A single tyrosine stands out from a largely helical site on this bacterial NifU family protein, with small and nonpolar side chains nearby and an arginine on an adjoining loop. The binder facing it is an 86-residue miniprotein. All the target–binder complexes here are models, so the structures and the binding outcomes drawn from them are predictions, not measurements.

Target sequence: MGIEILQEQLEGLKPVLDTAGRAISIVRAEGETITFKLVGFCNGCECSGSYKEGLQDLVREHCPEYSIVEFIED

Starting binder: SEEEQKEMAERLEQLLEQYKAEAEVIKENDGTEENEELLDEYIEFLDEKLDVAENRTITKEEFQKIPDKMASYQMKIMKFASRAKR

Co-folded model of the target and the binder:
């Protein structure tokens, strides 16, 4: 049930992310691992770190069963 | 160009208004002693940037930095605001 909440939260972020030229999606959630795809962060933007920390916090709060959080940057 | 900057400012203004309205709903419906200061801080930030967007042309740096800051606040309040998202 937690992953559905997390997906809704990502949809709530979409207008803000689109305005910044970025996108975040969940590409895999299996076993203990959840994987996010980060688009638009690869040009050396320091903000990717704060986004990763925020996503890790959201996973810990809503989906604690995923103890391993991975990021794929496009 | 001047037209591109004006469009960026209008888009940012709409974004700020949308998120301010949502934050106010979260505060009213899901506000607690734990998150009240954070929500007040966020709404003040949104009001400040909305005033900036209404009164002057927004630079490219501001156009990107403001949404990044909004996302930072949003991720902090989303831990408490599960019901506001429908």

The binder's first helix lays Leu15 and Tyr19 against the target's Pro15 and Val16. Its third helix runs past the target's Thr19, Tyr51 and Leu13, with Asp68 forming a salt bridge to the target's Arg22. Each step mutates the binder and is compared with the reference, the best design so far.

What does Gln64Arg + Pro67Met + Lys79Glu do to the starting design? The modelled interaction gets weaker. Met67 reaches more of the target than proline did, adding Val16 and Ala20 to Thr19. However, Arg64 sits near the target's Arg22 and Glu79 near its Asp57, and repulsion between these like charges may outweigh the gain.

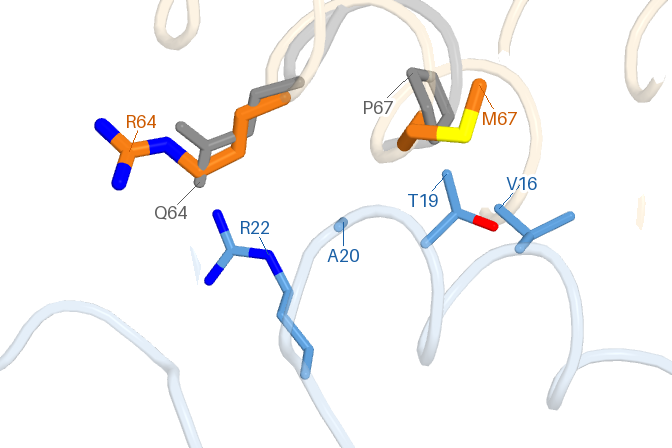
Pro67Met and Gln64Arg by the target's Val16, Thr19, Ala20 and Arg22, with old side chains gray, new ones orange and target residues blue. Dashes in these pictures mark polar contacts in a single prediction; the discussion ignores those that don't recur across predictions.

How does Gln18Thr + Pro67Leu compare? The modelled interaction stays about the same, and the reference stands. Leu67 likewise spreads across the target's Val16, Thr19 and Ala20, while Thr18 gives up a faint touch on its Pro15. The added contacts bring no net benefit here.

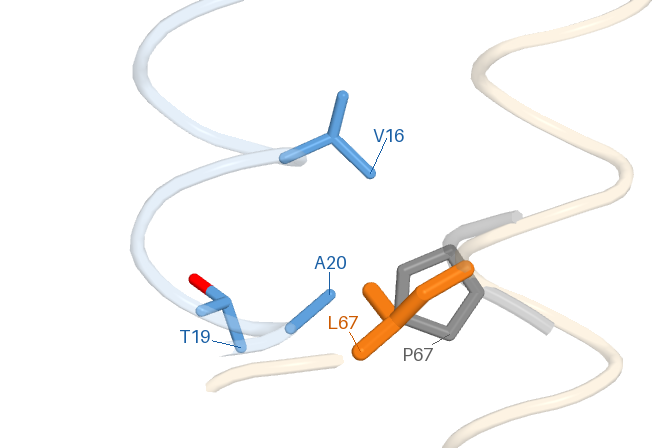
Pro67Leu with the target's Val16, Thr19 and Ala20.

What follows from Tyr19Trp + Gln64Asp + Lys79Arg? There is little change in the modelled interaction. Trp19 loses tyrosine's hydrogen bond to the backbone of the target's Gly12 and only grazes the surface, while positions 64 and 79 contribute little before or after. The contacts do not explain why the loss goes unpenalized.

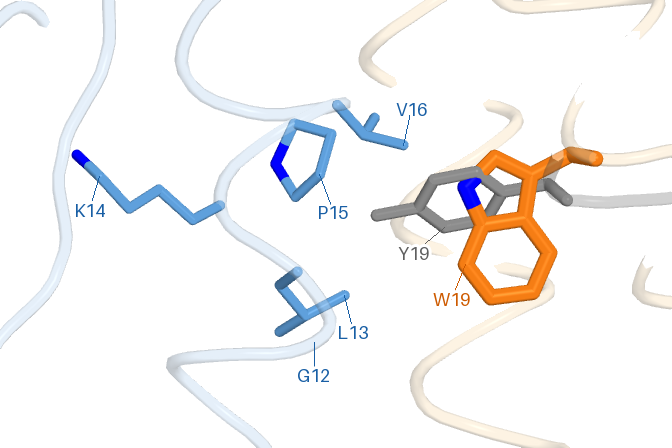
Tyr19Trp beside the target's Gly12 to Val16.

And Ser72Leu + Gln74Met + Ser82Gly? The modelled interaction gets stronger, making this the new reference. Where serine had no lasting contact, Leu72 rests against the target's Ser50 and Tyr51. Met74 keeps glutamine's contact with the target's Leu13, Gly82 stays clear, and the binder's Arg83 gains a salt bridge to the target's Glu61. Better nonpolar coverage is a plausible cause, though no mutation is tested alone.

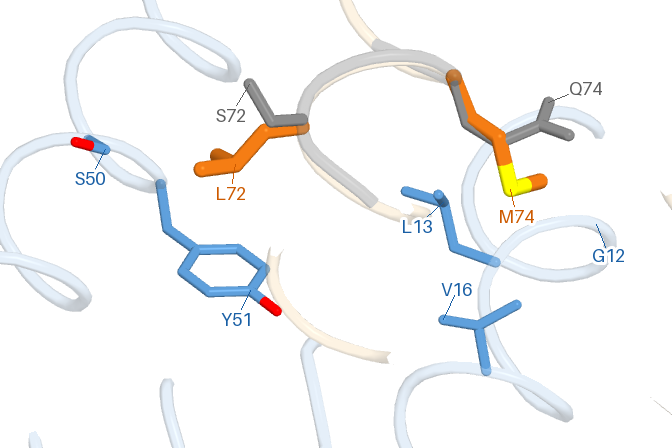
Gln74Met and Ser72Leu with the target's Leu13, Val16, Ser50 and Tyr51.

Where does Pro67Leu + Met78Tyr lead? To a stronger modelled interaction, and both mutations are carried forward. Each keeps its predecessor's partners in the reference: the target's Val16, Thr19 and Ala20 for position 67, and its Gln9, Leu13 and His62 for position 78. The binder's Tyr19 adds a hydrogen bond to the target's Val16 backbone, while the Arg83 salt bridge goes. The larger side chains may simply fill the same spaces better.

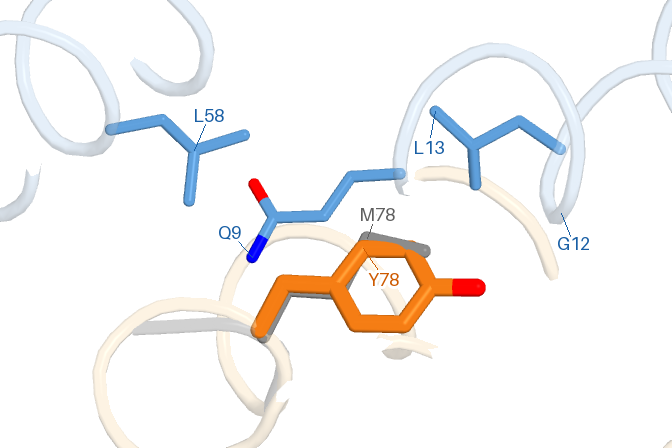
Met78Tyr with the target's Gln9, Gly12, Leu13 and Leu58.

What happens with Arg11Asn + Leu72Trp? The modelled interaction weakens. Asn11 drops the hydrogen bond that arginine makes to the target's Thr19, probably because it is too short. Trp72 leaves the target's Tyr51 and only brushes Ser50, so its extra bulk covers less than leucine did.

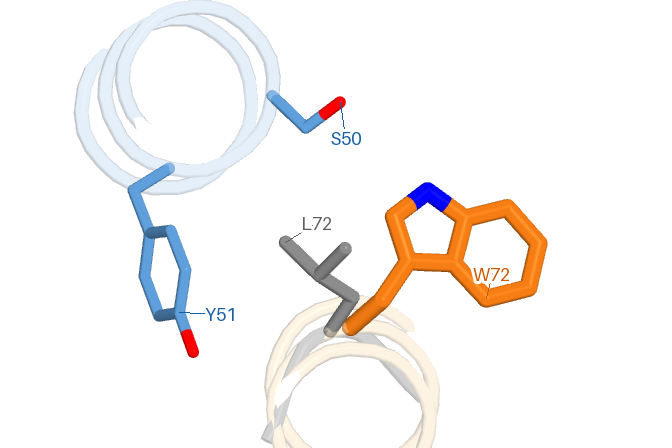
Leu72Trp by the target's Ser50 and Tyr51.

What is the effect of Gln18Phe + Leu67Ala? This pair makes the modelled interaction weaker. Phe18 is as marginal at the target's Pro15 as glutamine was. Ala67 hardly reaches the Val16 and Ala20 patch that leucine covered, which makes lost packing the likelier cause.

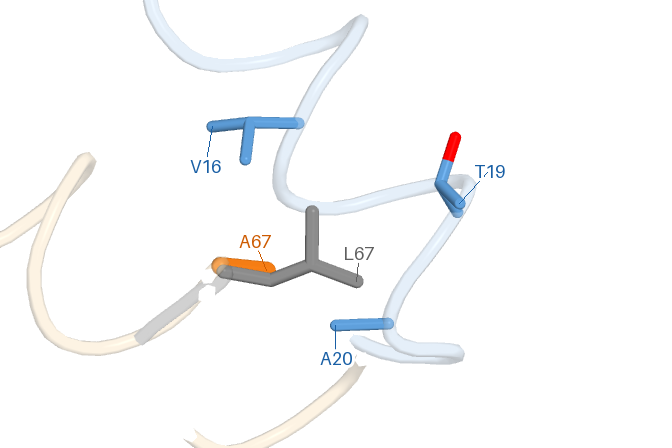
Leu67Ala with the target's Val16, Thr19 and Ala20.

How does Leu15Glu + Leu67Phe + Leu72Val fare? The modelled interaction becomes much weaker. Phe67 retains leucine's partners, but Glu15 lets go of the target's Pro15 and Val72 of its Tyr51. The binder's Tyr19 also loses both hydrogen bonds to the target backbone. A charge facing a nonpolar patch and a shortened side chain may both contribute.

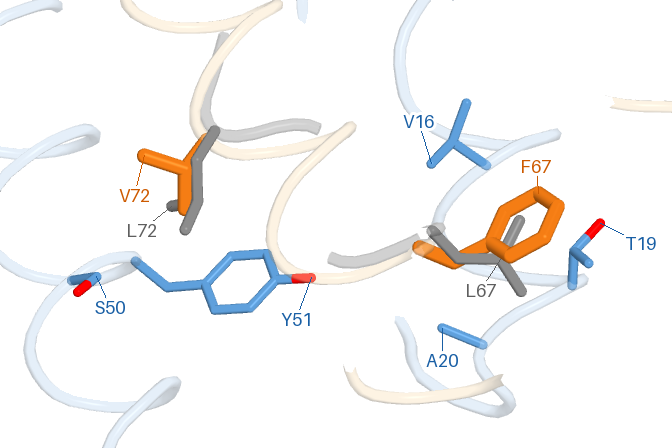
Leu67Phe and Leu72Val with the target's Val16, Thr19, Ala20, Ser50 and Tyr51.

What comes of Tyr19Trp + Tyr78His? A far weaker modelled interaction. Trp19 lies against the target's Gly12, Leu13 and Val16 without tyrosine's hydrogen bonds, and His78 keeps the target's Gln9 but loses Leu13 and His62. Since tryptophan was tolerated in an earlier combination, suspicion leans toward the smaller, more polar histidine.

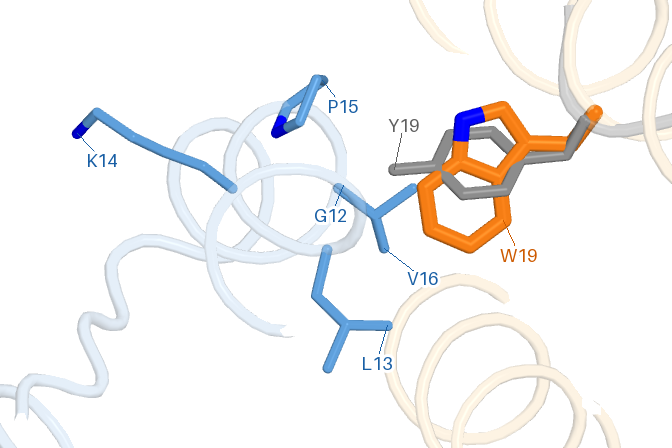
Tyr19Trp along the target's Gly12 to Val16.

Does Leu15Val + Gln64Met + Leu72Met shift anything? The modelled interaction is essentially unchanged, so none is kept. Val15 holds the target's Pro15 but not Thr19, and Met64 still touches its Ala20 without glutamine's hydrogen bond. Met72 covers the target's Ser50 and Tyr51 as leucine does, suggesting that a flexible nonpolar chain can stand in.

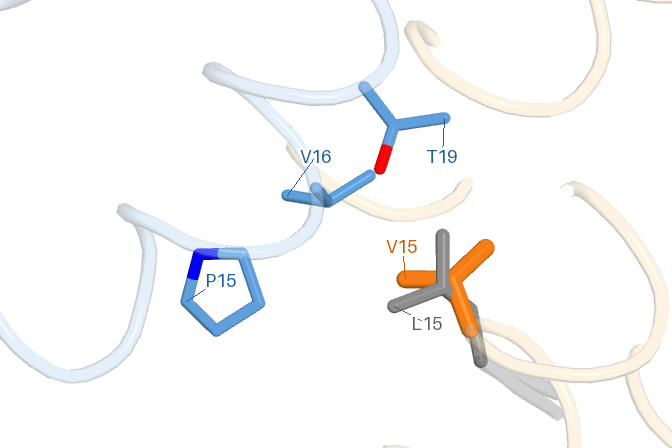
Leu15Val with the target's Pro15, Val16 and Thr19.

What about Leu15Phe + Phe63Asn + Arg86Ser? Here the modelled interaction gets weaker. Phe15 keeps leucine's partners, Asn63 abandons the target's Thr19, and position 86 is off the interface either way. The binder's Arg11 and Tyr19 lose their hydrogen bonds too, hinting that the first helix sits differently.

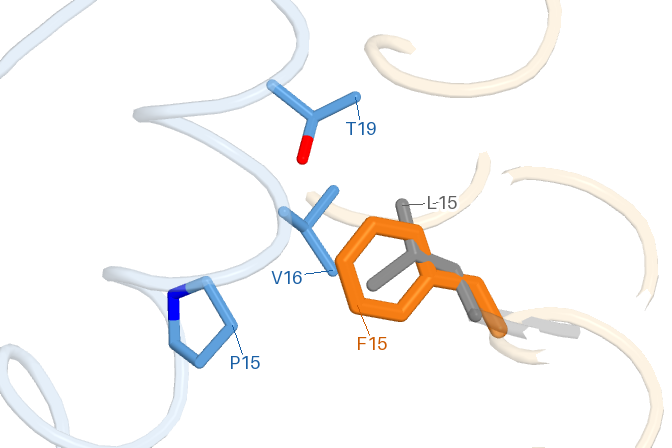
Leu15Phe with the target's Pro15, Val16 and Thr19.

What does Leu15Ile + Asp68Glu bring? The modelled interaction loses strength. Ile15 trades the target's Thr19 for Val16. Glu68 keeps aspartate's charge, yet loses the salt bridge to the target's Arg22 and the hydrogen bond to Tyr51, ending up near its negative Glu46. One extra carbon seems enough to misplace the carboxylate.

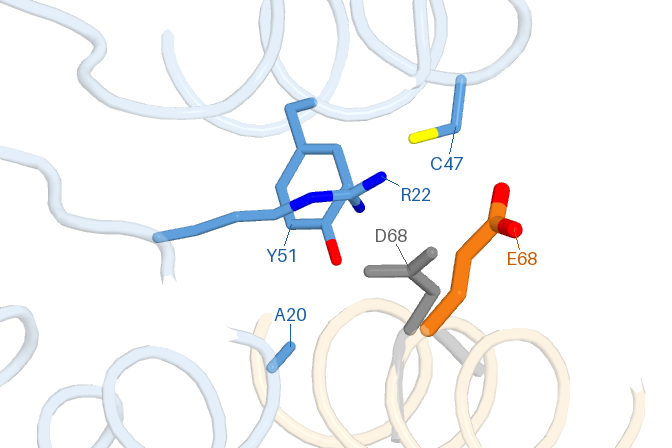
Asp68Glu amid the target's Ala20, Arg22, Cys47 and Tyr51.

How does the complex respond to Leu15Phe + Ala71Ile? The modelled interaction weakens sharply. Alanine touched only the target's Tyr51, whereas Ile71 also meets Val16 and Leu17. Meanwhile Phe15 leaves the target's Pro15, and the binder's Tyr19 loses its hydrogen bonds. Isoleucine may wedge the partners apart, although those bonds also vanished in the earlier step with Phe15.

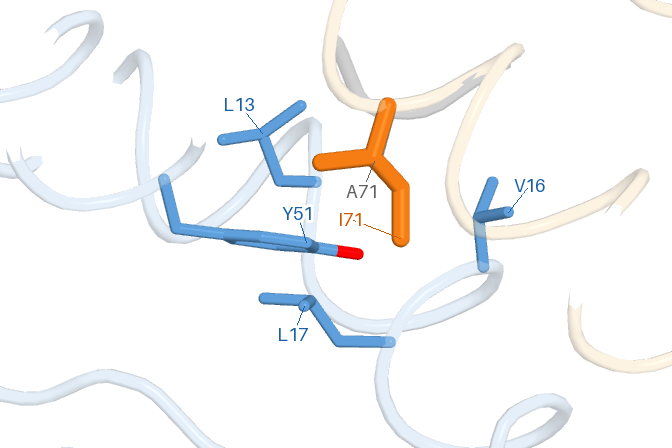
Ala71Ile among the target's Leu13, Val16, Leu17 and Tyr51.

And what of Glu13Ile + Ala84Arg? The modelled interaction strengthens, and this design becomes the reference. Neither binder position, one on the first helix and one on the third, holds a contact with the target before or after. The contacts therefore offer no explanation, though the shift toward positive charge might matter.

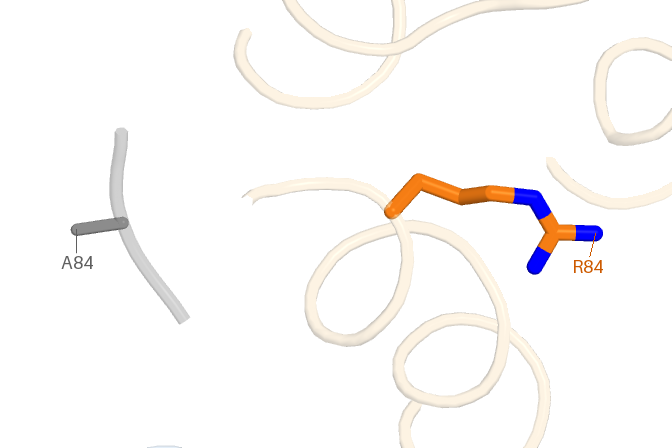
Ala84Arg, with the old binder laid onto the new pose and no target residue close enough to draw.

Where does Tyr19Arg + Asp68Leu leave things? With a much weaker modelled interaction. Arg19 merely skims the target's Val16, giving up the ring's packing and both hydrogen bonds. Leu68 still lies against the target's Arg22 and Tyr51, but has no charge for a salt bridge. Two polar anchors go at once, and their shares cannot be separated.

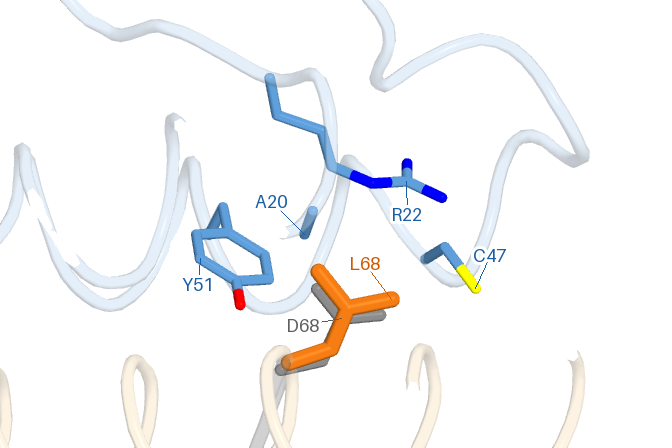
Asp68Leu with the target's Ala20, Arg22, Cys47 and Tyr51.

What results from Leu15Ala + Gln64Leu? The modelled interaction holds roughly steady, leaving the reference in place. Ala15 withdraws from the target's Pro15, and Leu64 touches its Ala20 without glutamine's hydrogen bond. The binder's Gln18 and Arg11 now lean on the target's Pro15 and Thr19 respectively, perhaps compensating.

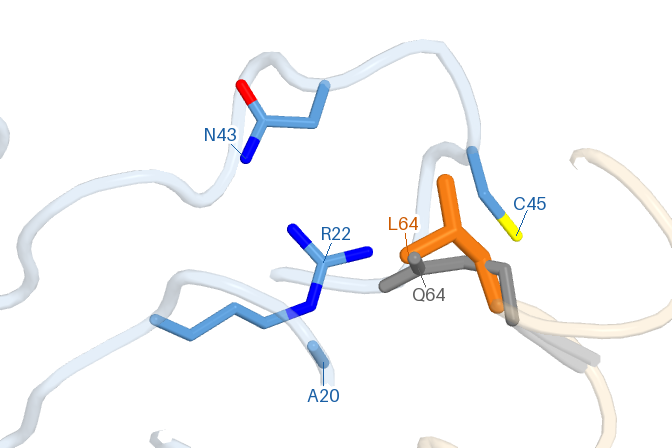
Gln64Leu near the target's Ala20, Arg22, Asn43 and Cys45.

How does Asp68Tyr + Tyr78His turn out? The modelled interaction gets far weaker. Tyr68 lies along the target's Cys47, Ser50 and Tyr51 and hydrogen-bonds to Ser50, but the Arg22 salt bridge is gone. His78 makes only glancing contacts where tyrosine held the target's Gln9 and Leu13. Both steps containing this histidine show large losses, though neither isolates it.

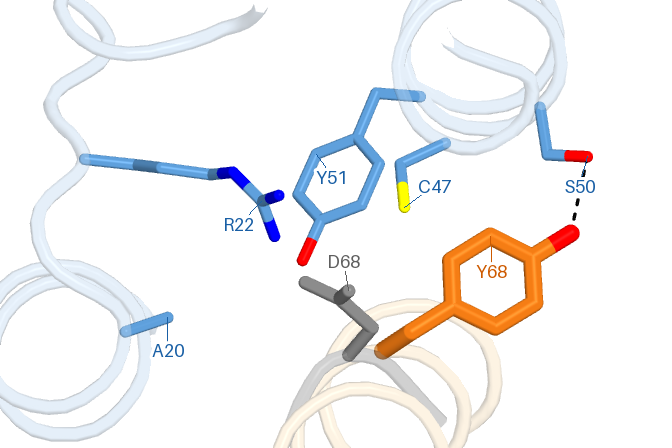
Asp68Tyr with the target's Arg22, Cys47, Ser50 and Tyr51.

What changes with Asp68Thr + Leu72Phe? A weaker modelled interaction results. Phe72 preserves leucine's contacts with the target's Ser50 and Tyr51. Thr68 offers the target's Arg22 only a neutral hydrogen bond and loses Cys47 and Tyr51, which points again to aspartate's combination of charge and reach.

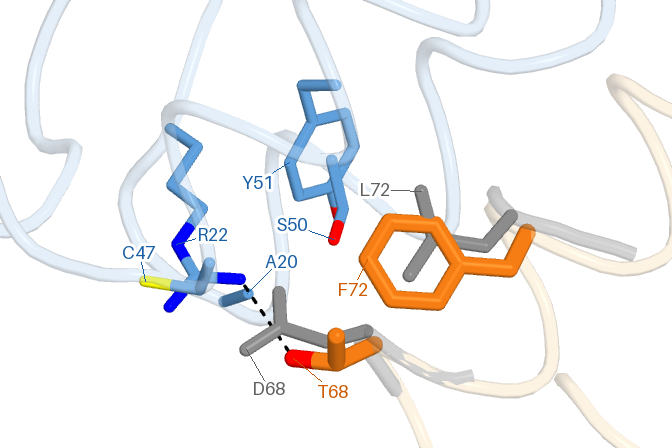
Asp68Thr and Leu72Phe with the target's Arg22, Cys47, Ser50 and Tyr51.

What does Tyr19Ile + Gln64Ile + Arg83Thr do? It weakens the modelled interaction. Ile19 keeps the target's Val16 but loses Pro15 and has no hydroxyl for the backbone hydrogen bonds. Ile64 stays on the target's Ala20 without glutamine's bond, and Thr83 just brushes its Gln9. As other nonpolar residues were tolerated at 64, position 19 is the likelier source.

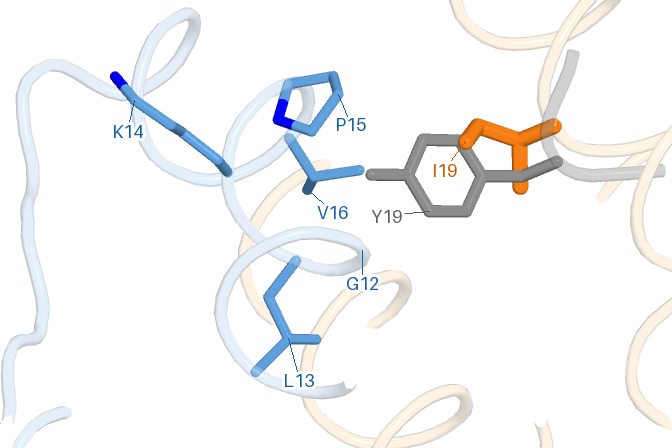
Tyr19Ile beside the target's Gly12 to Val16.

The best design overall is the reference reached with Glu13Ile + Ala84Arg, which also carries Pro67Leu, Ser72Leu, Gln74Met, Met78Tyr and Ser82Gly. Its modelled interaction is far stronger than the starting design's, and its interface is predicted with confidence.

Final binder: SEEEQKEMAERLIQLLEQYKAEAEVIKENDGTEENEELLDEYIEFLDEKLDVAENRTITKEEFQKILDKMALYMMKIYKFAGRRKR

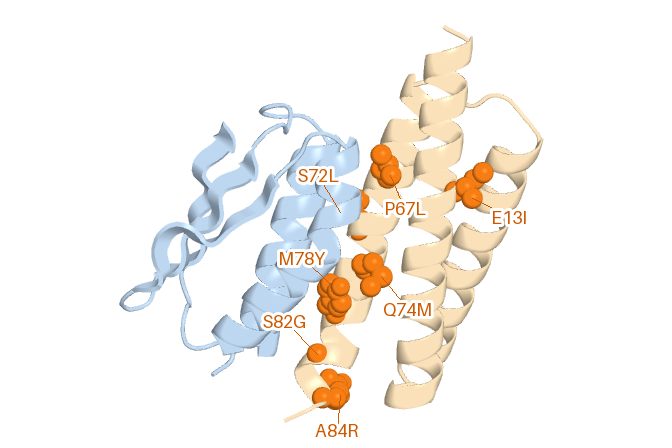
The whole final complex, target pale blue and binder pale orange, with side chains that differ from the start as orange spheres.

For this target, the predictions favor a mostly nonpolar third helix held by a few well-placed polar groups. On the binder, that means leucine at 67 over the target's Val16, Thr19 and Ala20, a small residue at 71, leucine or methionine at 72 against the target's Tyr51, and tyrosine at 78 by its Gln9 and Leu13. The binder's Met75, never varied, spans the target's Leu13, Tyr51 and Leu58.

The favored polar anchors are the binder's Asp68, pairing with the target's Arg22 and Tyr51, and its Tyr19, bonding to the target's Gly12 and Val16 backbone. The binder's Arg11 and Phe63 both appear useful at the target's Thr19, while positions 15 and 64 accept several small or flexible nonpolar side chains.

The models argue against like charges near the target's Arg22, Glu46 or Asp57. On the binder, they disfavor replacing Asp68, bulk at 71, histidine at 78, alanine at 67, tryptophan or valine at 72, and glutamate or phenylalanine at 15. Because the mutations always come in groups, each preference remains an inference.